Side-chain changes in a nanobody against an abasic site processing protein

Target, the abasic site processing protein: MCGRFYIPEKEMDDFAKLVSEVERHLIKKHGEIFPGDTVPIITPDSGERKVHAVKWGFPSPNGKKLIFNARSETISEKQMFRTPFLKRRCLVPATGFFEWKKSGNKKIKHLISIDNKLFYMAGIFWFFRGKSDDYVFPAFTILTTDANEKIQKIHNRMPVIISERDMDRWLFSTDTAELVSMLRAADNDKTYIAEVT

Starting nanobody (VHH): QVQLVESGGGLVQAGGSLRLSCAASGSVTNIYSMGWYRQAPGKERELVAAIFSSGLTYYADSVKGRFTISRDNAKNTVYLQMNSLKPEDTAVYYCNFRLLDLGSGSNPLIPYWGKGTPVTVSS

This is the structural model for those sequences.
């Protein structure tokens, strides 16, 4: 389960400049990003990439928790995810994500990067009602898959990573088989892992 | 289909106050945000204040502590209370609503703008 990722100040500032002025003020921090935080994500709009400030985590039906991951293996079957997967895909920029390896009674934090640069996690987004029935807000969740061999030594799941050459297909394709083919683990030889003290 | 009508602008002396109102006509549902922008002659339009569905508010640095945005949920109305007005606040003030229209295709956040209400602050 991917419950934390990382965006340094420079990359956050670069993406924040691309959102509307009013949305930019919803972005409160950089560095470690938690469920419930608002960050820039890349969304489709009439054949163009747009950037919007969106909260991480679908509200659960009872409102008590956030659903911040969606398993790619069942994404077309789950009612909460099926329509967002078909119509509301997004890309979530990051420079790393965190996982914890259980070692005896301890959990050891690791920072995982892909190709040691900015990468894009596959996401889906939707619109939900706020406290008033007249108000709405967007939220996203990150798609996950089985971890590659390197990450498997730490945790059994990883986010789906979309390569730069696949970004437009991920955002704009209407071919479900093509979309499903992209829901795979990143290559082992591009995966870098470091213990964080 | 949705029309925004601003009111409450006018001429006021420096140090004075004005309260701007923006009411939506027509059926208004699925509000993402409401806000106020202003445009002084020869300048670009700038965001002054906004309120989101979460209740979170934003204020430009130039108006913090002097201006207050609020809403009346029952009437689909947004207000801007402008206190301690300065000549630099002279501009046309525009109301903006952003509504979600899930049936509108690829860009579901649809902006609506009022025609603007002029505010002049004399020294």
């Amino acid at each position: 389960m991917c419950g934390r990722f990382y965006i340094p100040e420079k990359e956050m500032d670069d993406f924040a400049k691309l959102v509307s002025e009013v949305e930019r003020h919803l972005i409160k921090k950089h560095g470690e990003i938690f469920p419930g935080d608002t960050v820039p994500i890349i969304t489709p709009d009439s054949g163009e990439r747009k950037v919007h400030a969106v909260k991480w985590g679908f509200p659960s039906p009872n409102g008590k928790k956030l659903i911040f991951n969606a398993r790619s293996e069942t994404i077309s079957e789950k009612q909460m995810f099926r329509t967002p997967f078909l119509k509301r895909r997004c890309l979530v920029p990051a420079t790393g994500f965190f996982e914890w390896k259980k070692s005896g009674n301890k959990k050891i934090k690791h920072l995982i990067s892909i190709d040691n640069k900015l990468f894009y996690m596959a996401g889906i987004f939707w619109f939900f009602r706020g406290k008033s029935d007249d108000y709405v807000f967007p939220a996203f969740t990150i798609l996950t898959t089985d971890a590659n061999e390197k990450i498997q030594k730490i945790h059994n799941r990883m986010p789906v990573i979309i390569s730069e050459r696949d970004m437009d297909r991920w955002l704009f394709s209407t071919d479900t088989a093509e979309l499903v083919s992209m829901l795979r683990a990143a290559d082992n030889d591009k995966t870098y892992i470091a213990e964080v003290t | 289909q949705v029309q925004l009508v601003e009111s409450g602008g006018g001429l006021v002396q420096a140090g004075g106050s004005l309260r701007l109102s923006c009411a939506a006509s027509g059926s208004v549902t699925n509000i993402y945000s409401m806000g106020w922008y202003r445009q002084a002659p020869g300048k670009e339009r700038e965001l002054v204040a906004a309120i989101f569905s979460s209740g979170l508010t934003y204020y430009a640095d130039s108006v913090k502590g002097r201006f207050t945005i609020s809403r009346d949920n029952a009437k689909n109305t947004v207000y801007l209370q402008m206190n301690s007005l300065k000549p630099e606040d002279t501009a046309v003030y525009y109301c903006n609503f952003r509504l979600l229209d899930l049936g509108s295709g690829s860009n579901p956040l649809i902006p609506y703008w009022g025609k603007g209400t002029p505010v002049t602050v004399s020294s």

All structures and binding effects described here came from computation, and none was measured. Numbering is sequential along each chain and follows no antibody scheme.

The site combined a target helix (Glu21 to Leu26), a largely hydrophobic strand surface (Phe127, Val136, Pro138), and loops carrying Ser46, Asp134 and Tyr135. In the starting model, the binder's CDR1 backbone hydrogen-bonded to target Asp134 and Val136. Binder Leu47, Phe52 and Tyr58 lay against the helix, while CDR3 reached target Phe127, Asp45 and Ser46. This nanobody was the first lead.

Design 1. The Ile31Leu/Tyr58Thr/Asn107His variant was predicted to bind about as avidly as the starting nanobody, which remained the current lead. Binder Ile31 had rested on target Asp134 and Tyr135, while binder Tyr58 and Asn107 had hydrogen-bonded to target His25 and Asp45, respectively. The variant could not be placed reliably, so the tie was no evidence that these contacts survived.

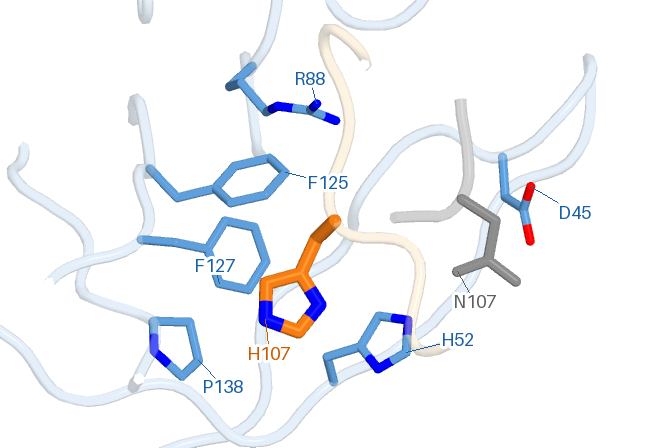
Asn107His overlaid on the earlier pose near target Asp45 and Phe127, with the old side chain gray, the new one orange and target residues blue. Here and below, any dashes link polar atoms that lie close in one sampled model; the discussion ignores those that don't recur across predictions.

Design 2. The Asn30Tyr/Leu56Asp/Ser106His variant was expected to bind about as well as the current lead and was not kept. Binder Tyr30 added a hydrogen bond to target Arg129, binder His106 lacked the serine's bond to target Ser46, and position 56 stayed peripheral. Hydrogen bonds from binder Tyr58 and Arg71 to target His25 and Tyr135 also disappeared, so gains and losses may have cancelled.

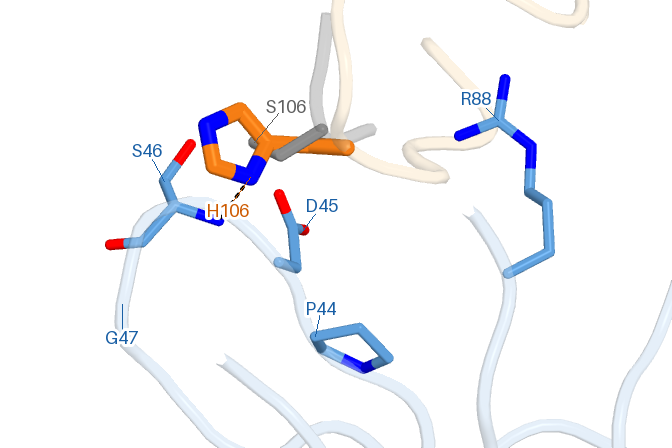
Ser106His beside target Asp45 and Ser46.

Design 3. After Ile31Val/Tyr32Trp/Leu100Trp, the binder was predicted to hold the target far more tightly, and it became the current lead. Binder Val31 preserved the backbone bonds to target Asp134 and Val136. Next to it, Trp32 spread across target Val22, Glu23, Leu26 and Phe137. In CDR3, Trp100 retained the leucine's contacts and added target His52 and Pro138. The larger rings plausibly buried more hydrophobic surface, although this design isolated none of the changes.

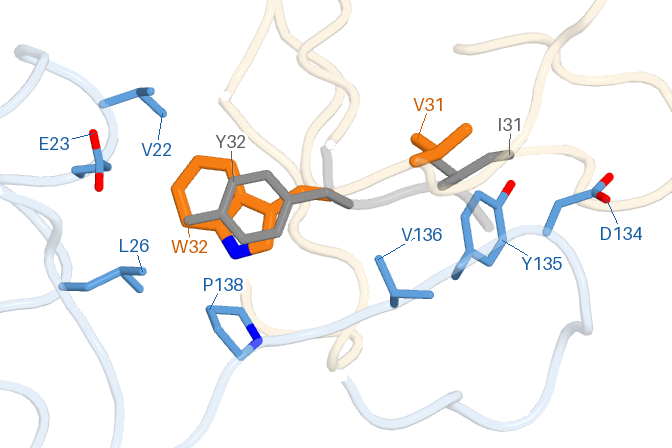
Tyr32Trp and Ile31Val with target Val22, Glu23, Leu26 and Tyr135.

Design 4. The Val28Ile/Val31Asn/Phe52Gly variant was computed to bind far less avidly than the current lead. No dependable pose emerged. Binder Val28 had only grazed target Asp134, but Val31 had sat against target Tyr135, and Phe52 had covered target Val22 and Leu26. Removing that ring or making position 31 polar could each have cost hydrophobic packing.

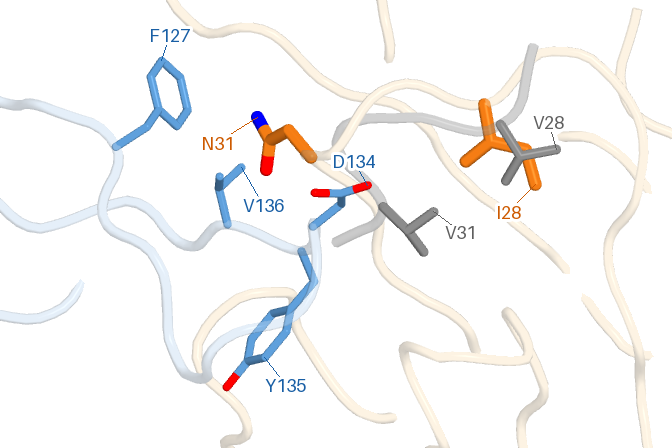
Val31Asn and Val28Ile near target Asp134, Tyr135 and Val136.

Design 5. The Val31Ile/Ser53Asp/Tyr58Phe variant was expected to bind much less tightly than the current lead. Its placement was uncertain. Isoleucine had been accommodated at binder position 31 at the start, and Phe58 retained a ring that could meet target His25. Suspicion therefore fell on CDR2 position 53, where a carboxylate replaced a hydroxyl that had hydrogen-bonded to the backbone of target Val136.

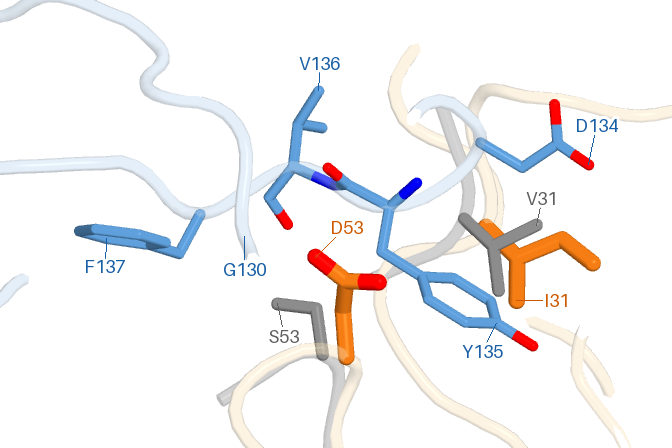
Ser53Asp and Val31Ile overlaid on the earlier pose near target Asp134, Tyr135 and Val136.

Design 6. After Val28Tyr/Val31Phe/Ser53Ile, the binder's predicted hold was far looser than the current lead's. Again the model gave no trustworthy arrangement. Binder Val31 and Ser53 had both sat against target Tyr135 and bonded to the adjoining backbone. Bulkier residues may have prevented that close approach, and isoleucine had no hydroxyl to offer.

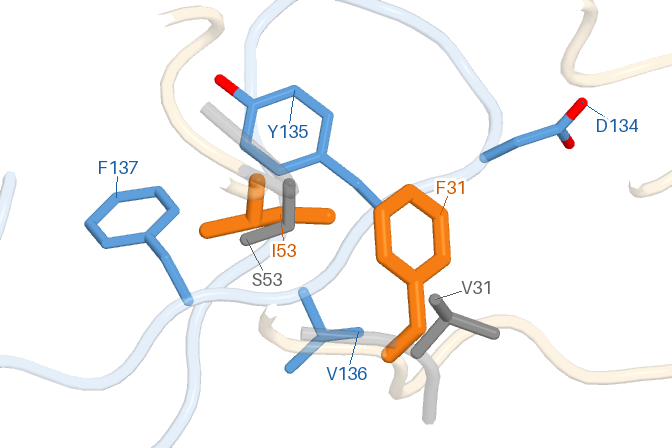
Ser53Ile and Val31Phe near target Tyr135, Val136 and Phe137.

Design 7. The Leu109Phe variant was predicted to bind far less avidly than the current lead. In CDR3, Leu109 had touched target Glu23 and His52, whereas the phenylalanine met target His52, Phe125 and Phe127. The binder shifted, and its Asn30 and Val31 lost their backbone bonds to target Asp134. New contacts from binder Ser54 and Asn73 to the same target loop apparently did not compensate.

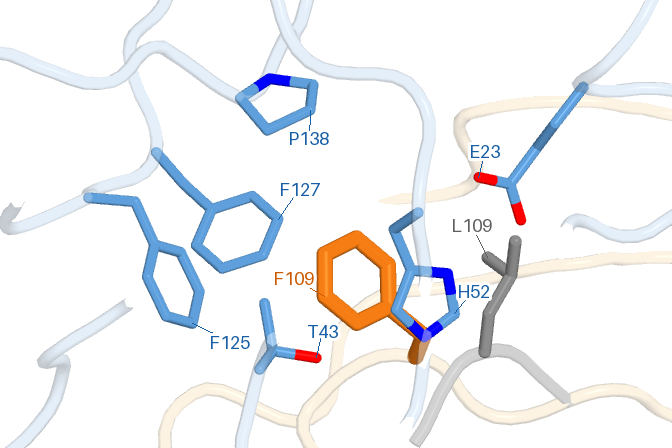
Leu109Phe among target Glu23, His52, Phe125 and Phe127.

Design 8. The Leu102Ile variant was expected to bind more tightly and became the current lead. This CDR3 residue lay against target Phe127 both before and after, so the contacts did not explain the gain. Branching closer to the backbone may have steadied the loop.

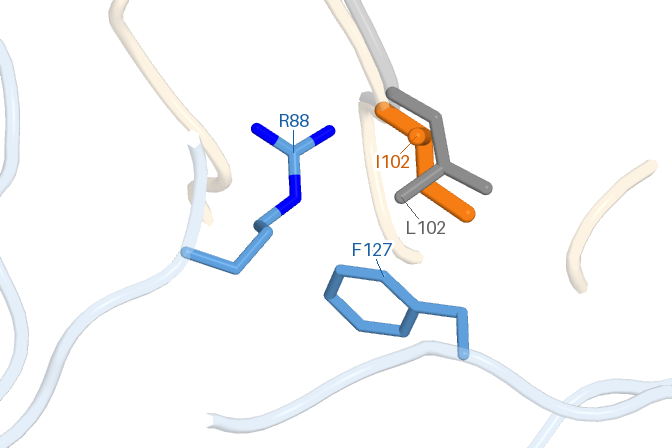
Leu102Ile beside target Arg88 and Phe127.

Design 9. After Phe52Met/Tyr58Asn/Gly105Ile, the binder was modelled as holding on more loosely than the current lead. Binder Met52 touched target His25 and Leu26 but gave up Val22, as did binder Trp32 and Arg98, although Ala50 now reached it. Binder Asn58 stayed on target His25, while Ile105 lost the glycine's backbone bond to target Ser46. Poorer cover of the helix or a disturbed CDR3 turn could have been responsible.

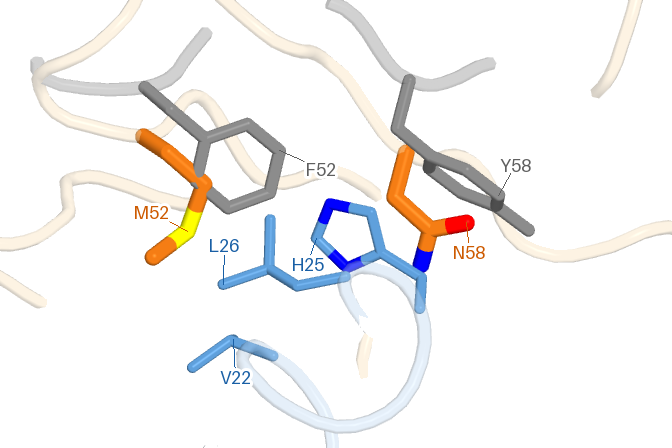
Phe52Met and Tyr58Asn against target Val22, His25 and Leu26.

Design 10. The Trp32Tyr variant was computed to bind less avidly than the current lead. The tyrosine still touched target Val22, Glu23 and Leu26, but the pose moved, and binder Asn30 lost its contacts with target Arg129, Asp134 and Val136. In this background, the larger ring seemed to help keep CDR1 seated.

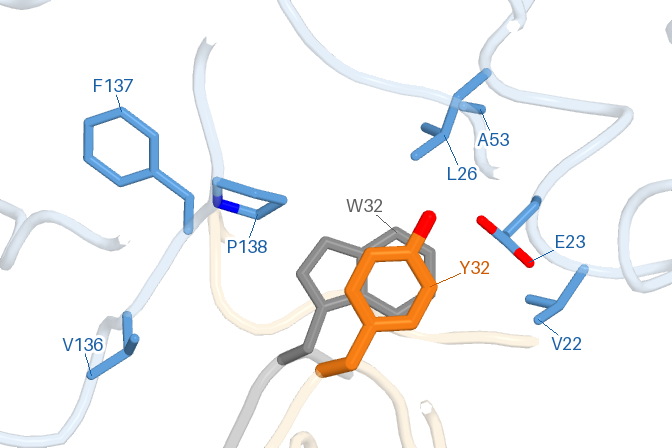
Trp32Tyr near target Val22, Glu23 and Leu26.

Design 11. The Leu109Phe variant, now carrying Ile102, was expected to bind much less tightly than the current lead. The ring reached target His52, Phe125, Phe127 and Pro138, yet the binder again shifted and lost its CDR1 backbone bonds to target Asp134. As in design 7, broader packing at one position did not improve the whole interface.

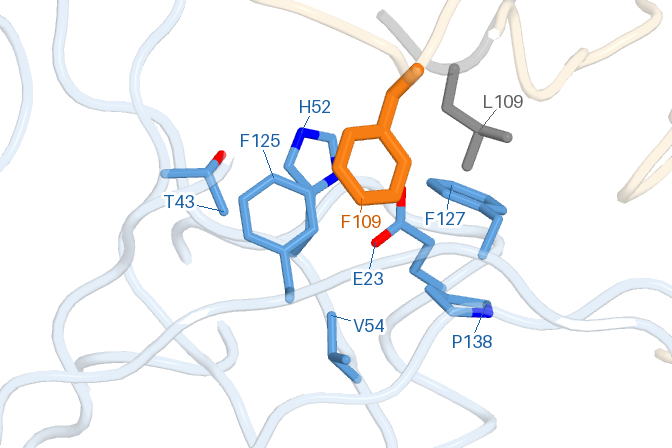
Leu109Phe with target His52, Phe125, Phe127 and Pro138.

Design 12. After Trp32Tyr/Trp100Leu/Leu109Phe, the binder was predicted to hold on more tightly, and it became the current lead. Binder Phe109 made the same contacts as in design 11, and the pose again moved at the expense of the CDR1 bonds to target Asp134. This time binder Tyr32 settled on target Phe137 and Pro138, while Leu100 met target Phe127, Val136 and Phe137. Binder Leu47 and Tyr58 gained hydrogen bonds to target Glu21 and His25. Because binder Trp100 had also occupied target His52 and Pro138, it may have competed with Phe109. Only the two reversions separated this design from design 11, but their individual shares were unresolved.

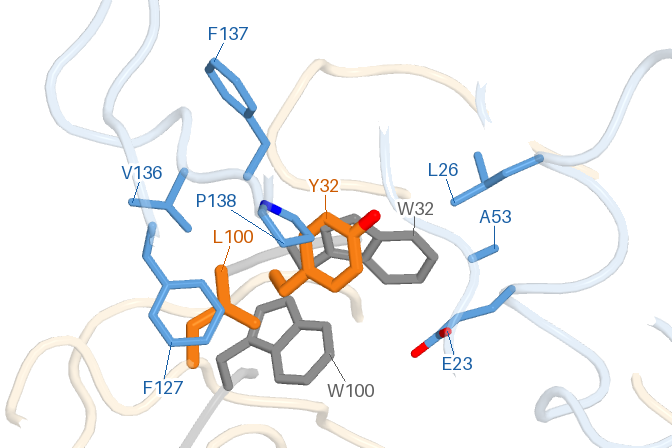
Trp32Tyr and Trp100Leu near target Phe127, Val136, Phe137 and Pro138.

Design 13. The Ser53Gln variant was predicted to bind far less avidly than the current lead. Glutamine still touched target Tyr135 but lost the hydrogen bond to the Val136 backbone, and binder Asn73 let go of target Asp134. This single change suggested that polarity was not enough and that serine's short reach mattered, consistent with designs 5 and 6.

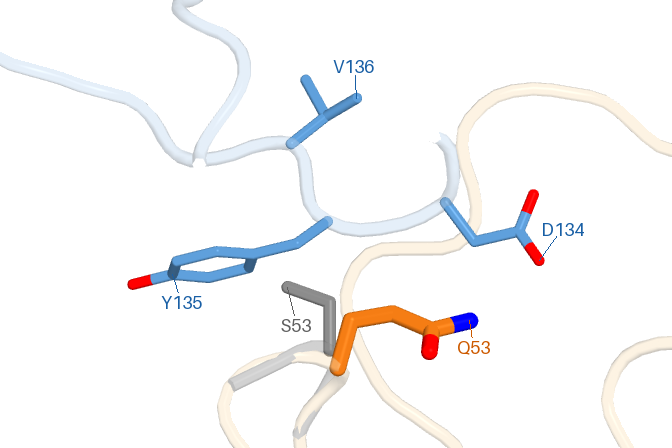
Ser53Gln beside target Asp134, Tyr135 and Val136.

Design 14. The Phe109Leu variant was expected to bind less tightly than the current lead. Leucine found no stable contact where the ring had met target His52, Phe125, Phe127 and Pro138. The binder moved, losing its hydrogen bonds to target Glu21 and His25 and the salt bridge from its Arg98 to target Glu23. Alongside Tyr32 and Leu100, the phenylalanine appeared to anchor the pose.

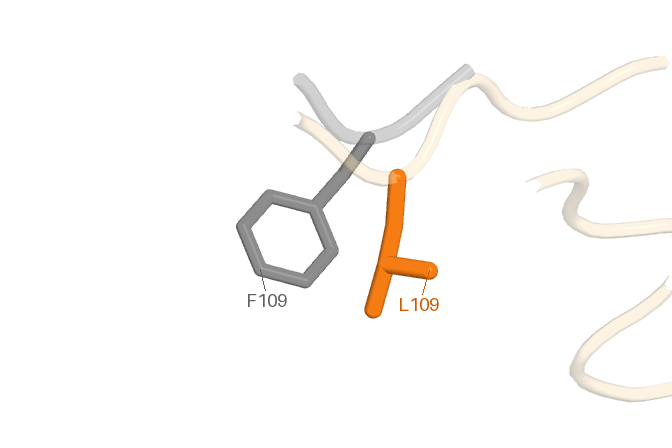
Phe109Leu, with the earlier binder overlaid on the new pose and no target residue near enough to draw.

Design 15. After Ser33Ala/Ser53Val/Pro108Trp, the binder's computed hold was far looser than the current lead's. Binder position 33 had made little contact to begin with. Binder Trp108 reached further over the strands, to target Thr43, His52, Val54 and Pro138, but left Arg88. Binder Val53 lost the bond to target Val136, a plausible cause given design 13, though removing the proline may also have loosened CDR3.

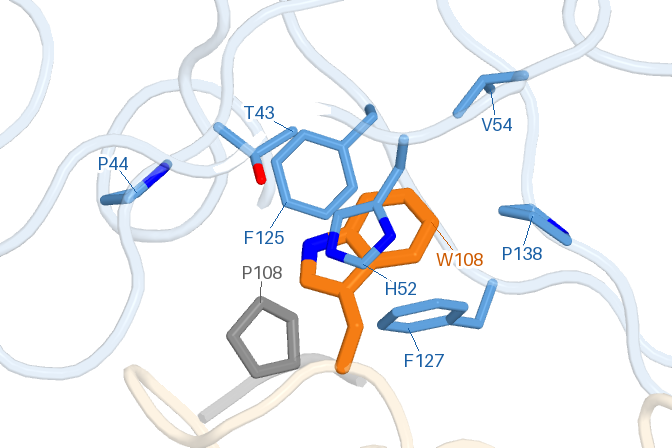
Pro108Trp among target Thr43, His52, Val54, Phe125 and Phe127.

Design 12 was the best overall, with a confidently modelled interface and far better predicted binding than the starting nanobody. Its net changes were Ile31Val/Leu102Ile/Leu109Phe.

Final sequence: QVQLVESGGGLVQAGGSLRLSCAASGSVTNVYSMGWYRQAPGKERELVAAIFSSGLTYYADSVKGRFTISRDNAKNTVYLQMNSLKPEDTAVYYCNFRLLDIGSGSNPFIPYWGKGTPVTVSS

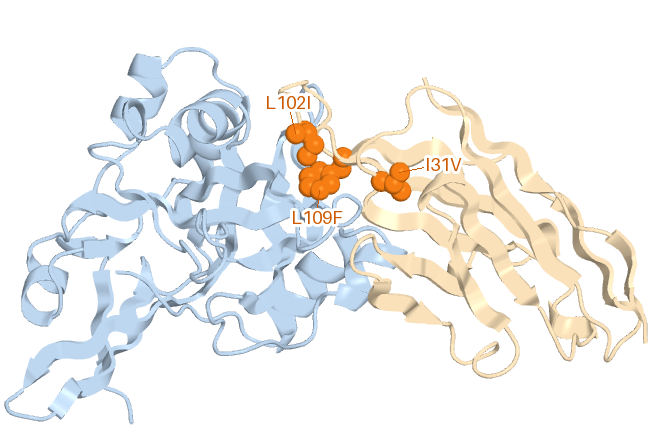
The final complex, with the target pale blue, the binder pale orange and the side chains changed by Ile31Val/Leu102Ile/Leu109Phe as orange spheres.

The predictions favored a binder that covered the target's strand surface around Phe127 with hydrophobic side chains of compatible size. In the best arrangement, binder Phe109 lay on target His52, Phe125, Phe127 and Pro138, supported by binder Tyr32, Leu100 and Pro108, with isoleucine preferred over leucine at 102. Positions 32, 100 and 109 were best chosen together: the two tryptophans suited Leu109, whereas Tyr32 and Leu100 suited Phe109.

Around that core, the favored design kept a small hydroxyl, Ser53, bonded to the backbone of target Val136. It met the target helix with aromatic Phe52 and Tyr58, aliphatic Leu47 and positively charged Arg98, and its CDR3 backbone bonded to target Ser46 and Arg88. The predictions argued most clearly against replacing Ser53 and against combining Phe109 with both tryptophans. Removing the Phe52 ring, enlarging Gly105 and placing a polar or aromatic residue at 31 also looked unfavorable, although these were only tried alongside other changes.